Student: How does this antibody Fv sit on its target, a cyanobacterial blue (type 1) copper domain-containing protein?

Target: MVRAKTIVKSLLAVVALTGLAACQTELEVPNDAVSGDGTVDENVMLNTQPTISVAMNAEGREFSLDGDEEANPTLSVPQGSMVEVTFCSTGGTHDWVVDELNVATEQVSDGDECSTVQFTADQVGEFEYYCSVGNHREEGMVGVLIVE

Starting design: VH: DVQLQESGPSLVKPSQTLSLTCSVTGDSNTNFLDSWIRKFPGNRLEYMGYVDDLGDTAYNPSLKSRISITRDTSKNQYYLDLNSVTTEDTATYYCANKPYYYWGQGTLVTVSA VL: DIVLTQSPATLSVTPGNSVSLSCRASQSVFTRLHWYQQKSHESPRLLIKAATQSMSGIPSRFSGSGSGTDFTLSINSVETEDFGMYFCQQNYGDGWTFGGGTKLEIK

Tutor: All structures and binding effects here are computed predictions, not measurements. Numbering is sequential along each chain; H: and L: mark the antibody's heavy and light chains, and target residues have no prefix. Aspartates in CDR-H2 pair with Arg61, while H:Lys98 pairs with Asp112 and L:Arg32 with Asp95. L:Phe30 rests against Asp99.

Student: Each step is compared with the parent, the best design so far. H:Asp53 salt-bridges to Arg61 and lies against Gly92. What does H:D53Q do?

Tutor: It gives a poorer predicted binder, with no reliable pose. Losing the charge pair may matter in this parent's arrangement.

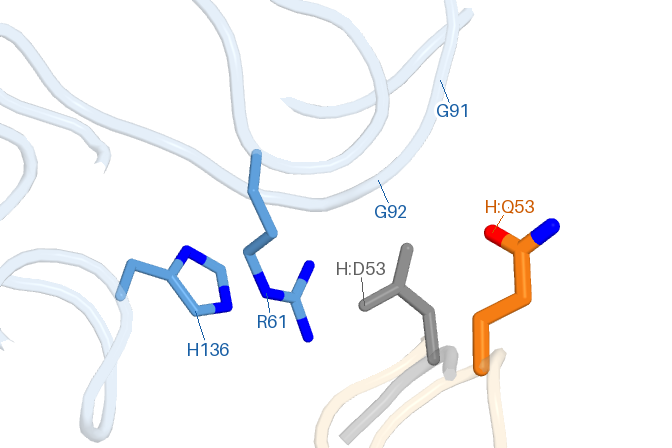
H:D53Q overlaid near Arg61 and Gly92, with the old side chain gray, the new orange and target residues blue. These views use one predicted model apiece and draw its polar contacts as dashes; the description keeps to bonds found in a majority of the models.

Student: In CDR-L1, L:Arg32 pairs with Asp95 and hydrogen-bonds to Ser132. What about L:R32H?

Tutor: This is a better predicted binder and becomes the parent. Histidine rests against Asp95, and hydrogen bonds appear from H:Asp52 to His136 and L:Asn91 to Gln107. The shorter side chain may let neighboring loops settle.

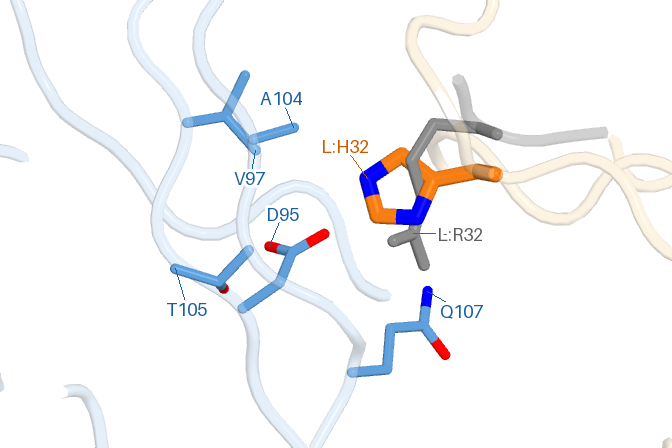
L:R32H overlaid near Asp95 and Gln107.

Student: H:Asp53 now bonds to the Gly92 backbone; L:Tyr92 bonds to Asp99 and Tyr130 and touches Ser132. Suppose we combine H:D53H and L:Y92H?

Tutor: The pair makes a better predicted binder, so both stay. H:His53 lies against Gly92 and L:His92 against Val97. H:Asp52 loses its links to Arg61 and His136, but H:Asp56 no longer crowds the like-charged Glu139. That relief may help; neither change can be credited alone.

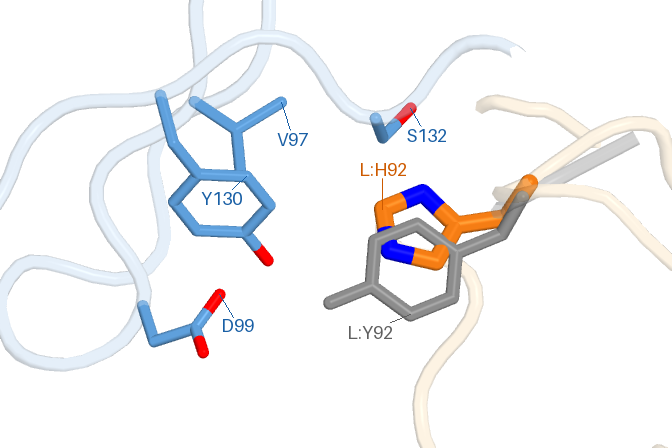
L:Y92H beside Val97, Asp99 and Tyr130.

Student: H:Asn31, in CDR-H1, touches Asp110 and hydrogen-bonds to Gly92 and Thr93. How does H:N31S fare?

Tutor: Predicted binding is about the same, and the parent stays. Serine loses those bonds but still meets Gly92 and Asp110, which may suffice.

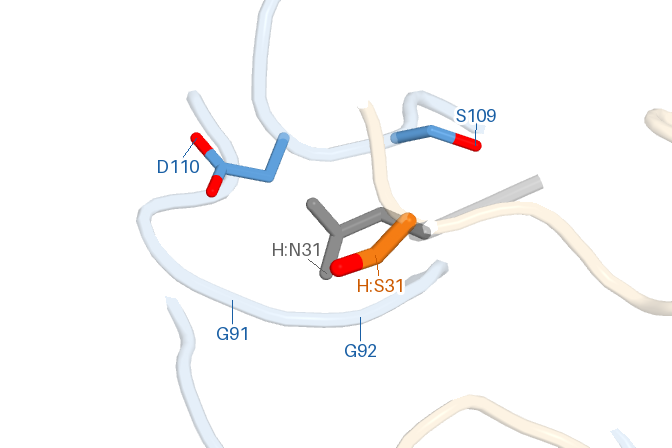
H:N31S beside Gly92 and Asp110.

Student: H:Pro99, in CDR-H3, has no consistent target contact. And H:P99R?

Tutor: That is a far poorer predicted binder, without a dependable pose. Proline may hold the loop in shape, or arginine may not fit.

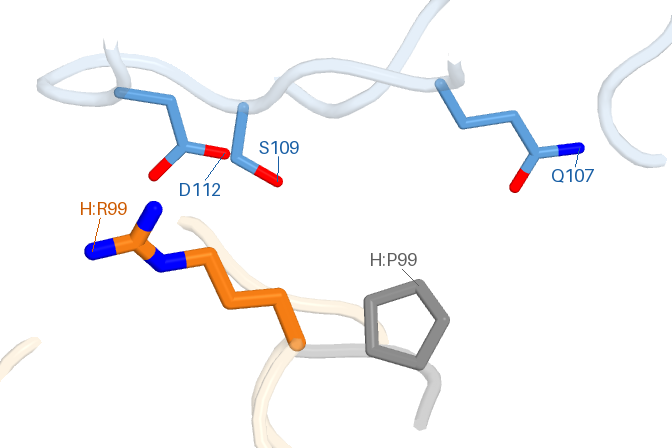
H:P99R near Gln107, Ser109 and Asp112.

Student: L:Asn91, in CDR-L3, bonds to Gln107 through backbone and side chain. What follows from L:N91R?

Tutor: Again the result is a much poorer predicted binder, and its placement is uncertain. Arginine is probably too long to reproduce that close polar fit.

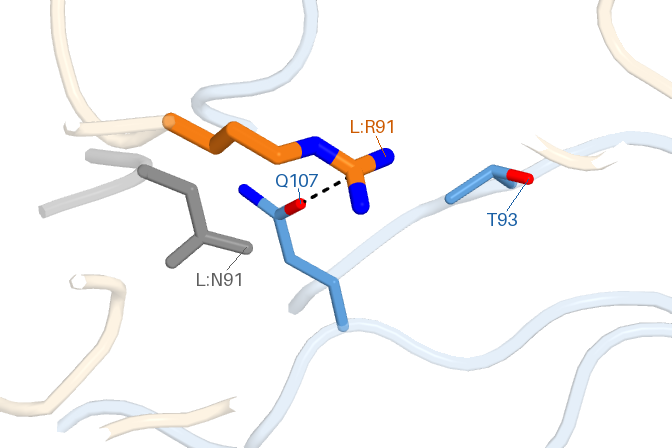
L:N91R near Thr93 and Gln107.

Student: H:Asn31 bonds to Gly92 and Thr93, H:Leu33 touches Thr93, and H:Lys98 pairs with Asp112. What of H:N31L, H:L33N and H:K98N together?

Tutor: They yield a far poorer predicted binder. H:Asn33 bonds to Thr93, but the other new residues make no lasting contact. The pose shifts, separating H:Asn29 from Asp110, L:Phe30 from Asp99 and L:Lys49 from Glu106. That widespread loss is the likely cost, though no single change can be blamed.

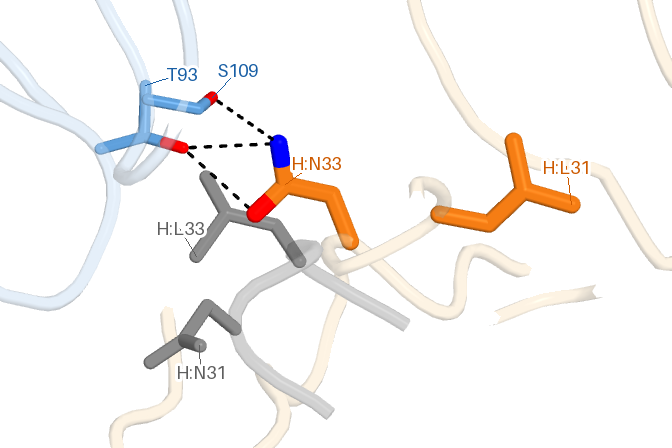
H:N31L and H:L33N overlaid near Thr93 and Ser109.

Student: H:Asp56 forms a salt bridge with Arg61. How about H:D56E?

Tutor: Despite keeping the charge, it is a much poorer predicted binder with no trustworthy pose. The extra methylene may misalign the carboxylate or push it toward Glu139.

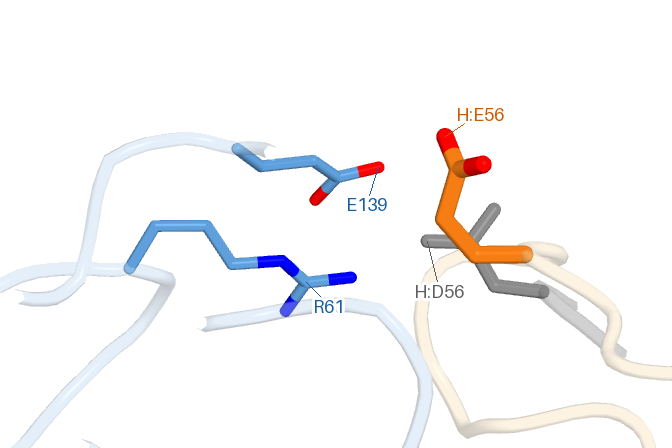
H:D56E near Arg61 and Glu139.

Student: L:Gln53, in CDR-L2, hydrogen-bonds to Glu106. What happens with L:Q53T?

Tutor: We get a better predicted binder and a new parent. Threonine only grazes Glu106, so the contacts do not explain the gain.

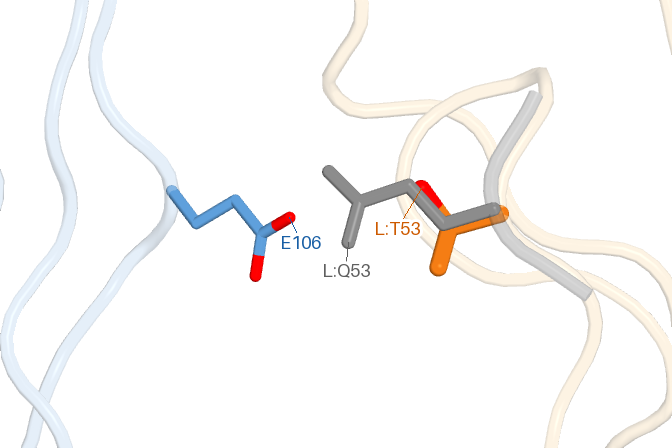
L:Q53T beside Glu106.

Student: H:Asp52 brushes Arg61, H:Lys98 pairs with Asp112, and L:Phe30 covers Val97, Asp99, Asn102 and Ala104. What do H:D52N, H:K98A and L:F30S do?

Tutor: Together they make a far poorer predicted binder that finds no clear pose. Serine cannot cover that patch as a phenyl ring does, but the other changes may contribute.

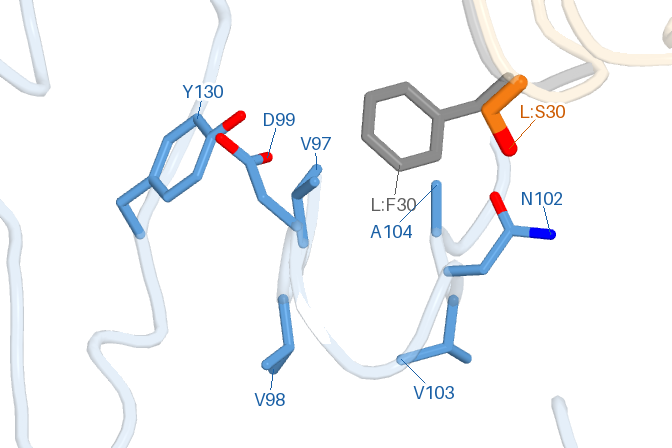
L:F30S overlaid near Val97, Asp99, Asn102 and Ala104.

Student: H:Tyr50 skims Val133 and Gly134, and L:Gly93 bonds backbone to backbone with Ser132. What about H:Y50M with L:G93S?

Tutor: This variant is a much poorer predicted binder. Methionine meets Val133, and other heavy-chain contacts appear, but L:Ser93 merely brushes Ser132. The H:Asn29 bond to Asp110 and L:Asp94 contact with Gly134 disappear. Glycine may permit a backbone shape that serine disfavors, though its effect is not isolated.

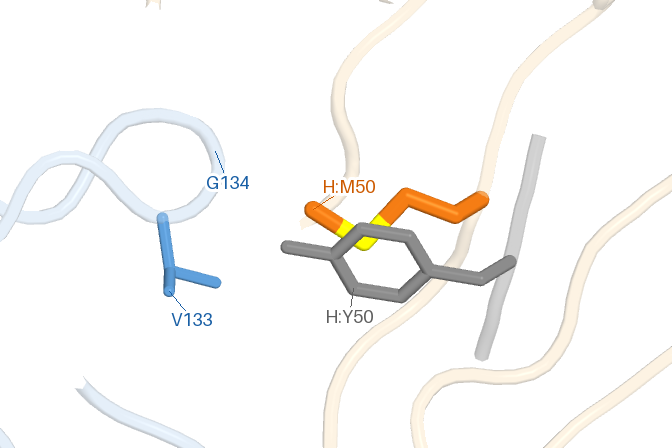
H:Y50M beside Val133 and Gly134.

Student: L:Asp94 lies against Gly134, near the like-charged Glu138. And L:D94N?

Tutor: It is neither a better nor a poorer predicted binder, so the parent stays. Asparagine keeps the Gly134 contact and bonds to Asn135. The repulsion it removes was perhaps mild.

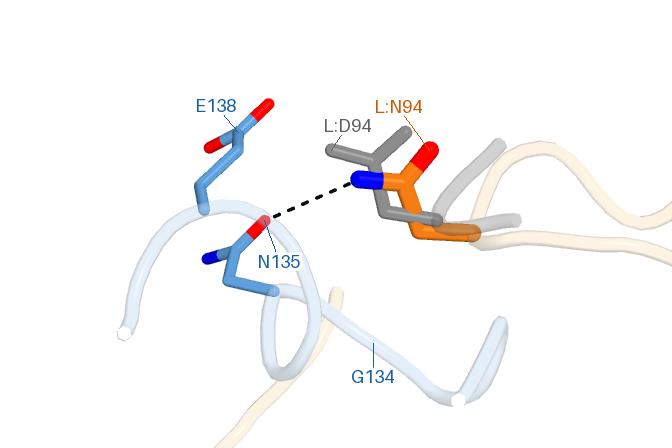
L:D94N near Gly134, Asn135 and Glu138.

Student: H:Tyr50 skims Val133 and Gly134, H:Asp56 pairs with Arg61, and L:Phe30 covers the Val97 patch. How do H:Y50Q, H:D56E and L:F30Y fare?

Tutor: A far poorer predicted binder results, with an unresolved pose. H:D56E was damaging alone and could account for this, leaving the others hard to judge.

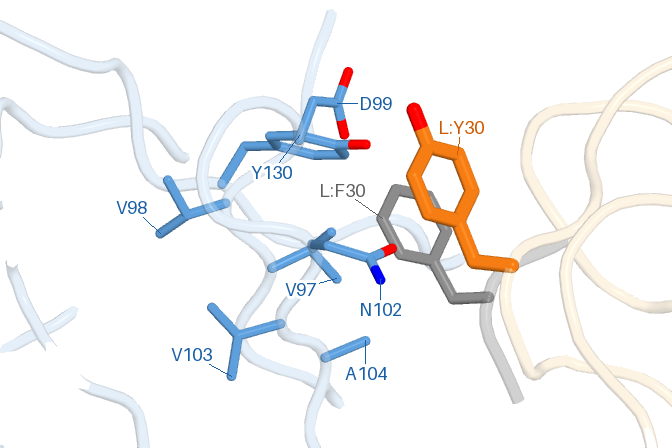
L:F30Y overlaid near Val97, Asp99, Asn102 and Ala104.

Student: H:Ala58 just reaches Gly134. What does H:A58E bring?

Tutor: Predicted binding hardly moves, and we keep the parent. Glutamate lies against Gly134 but gains no charge partner, which may explain the indifference.

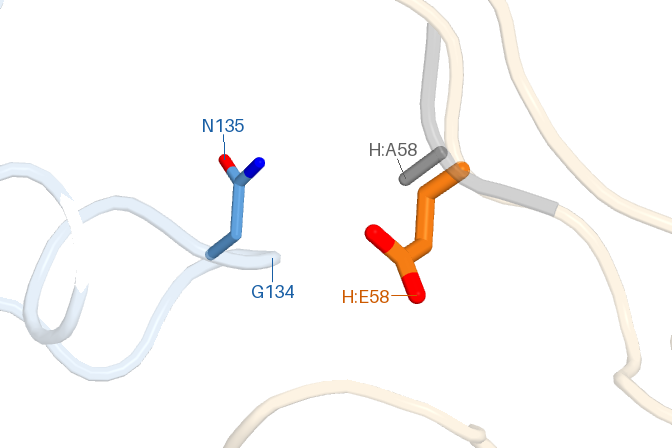
H:A58E near Gly134 and Asn135.

Student: L:Thr31 lightly touches Ala104. What about L:T31I?

Tutor: It is a better predicted binder and takes over as parent. Isoleucine brushes Ala104, Thr105 and Glu106, so its larger nonpolar surface may fit this stretch more fully.

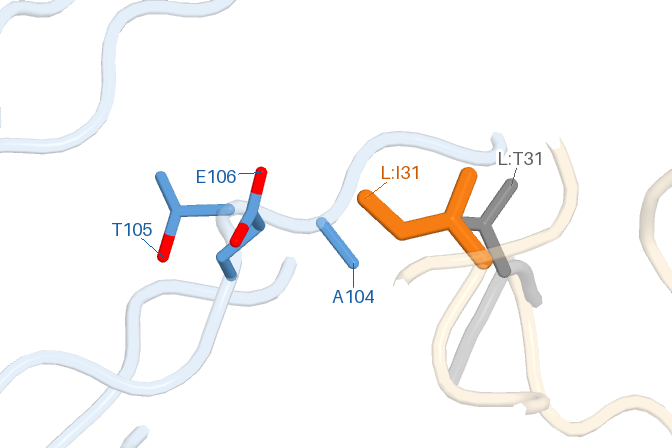
L:T31I beside Ala104, Thr105 and Glu106.

Student: H:Asn31 bonds to Gly92, Thr93 and Asp110, H:Ala58 now has no regular contact, and H:Lys98 pairs with Asp112. What about H:N31S, H:A58V and H:K98L?

Tutor: The combination is a better predicted binder, and all are kept. Serine retains the Gly92 and Thr93 bonds, valine grazes Gly134 and Asn135, and leucine gives up the salt bridge. H:Asp52 regains Arg61 and L:Thr53 bonds to Glu106, while H:Phe32 leaves Asp112 and H:Tyr50 loses a bond to Gly134. H:N31S alone was neutral earlier, so the gain may come from the others or the combination.

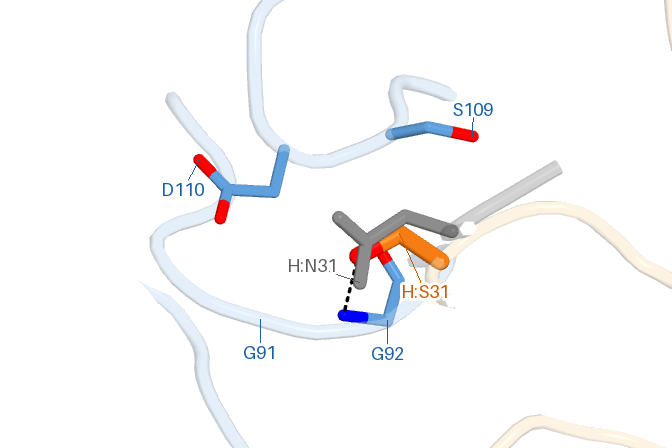
H:N31S beside Gly92 and Asp110.

Student: Which design comes out best?

Tutor: This one, a far better predicted binder than the start, with a confidently modeled interface. It carries H:N31S, H:D53H, H:A58V, H:K98L, L:T31I, L:R32H, L:Q53T and L:Y92H.

Final design: VH: DVQLQESGPSLVKPSQTLSLTCSVTGDSNTSFLDSWIRKFPGNRLEYMGYVDHLGDTVYNPSLKSRISITRDTSKNQYYLDLNSVTTEDTATYYCANLPYYYWGQGTLVTVSA VL: DIVLTQSPATLSVTPGNSVSLSCRASQSVFIHLHWYQQKSHESPRLLIKAATTSMSGIPSRFSGSGSGTDFTLSINSVETEDFGMYFCQQNHGDGWTFGGGTKLEIK

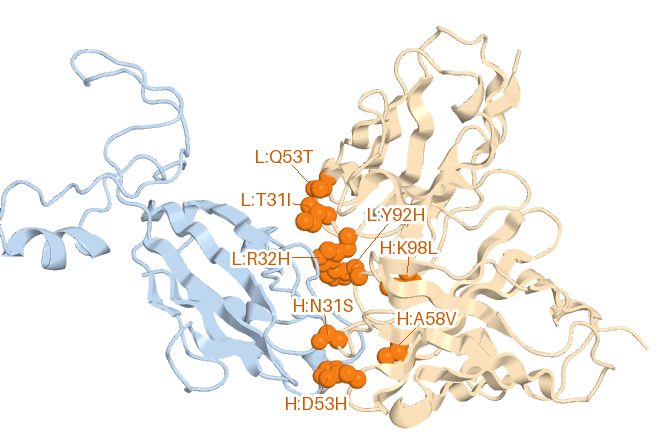
The final complex, with the target pale blue, the binder pale orange and side chains changed from the start as orange spheres.

Student: What does this target want from a binder?

Tutor: The predictions favor short acidic side chains facing Arg61, especially H:Asp56, and compact polar ones near Gly92 and Gln107, at H:31 and L:91. They favor histidine at L:32 by Asp95, isoleucine at L:31 along Thr105 and Glu106, and threonine at L:53. The best model also keeps L:Phe30 over the Val97 patch, L:Gly93 against the Ser132 backbone, L:Lys49 paired with Glu106, and H:Tyr100 and H:Tyr101 bonding to Gln107, Ser109 and Asp112.

They disfavor lengthening H:Asp56 or putting arginine at H:99 or L:91. Although this surface is acidic, positive partners for Asp95 and Asp112 appear dispensable: fit seems to matter more than pairing every charge.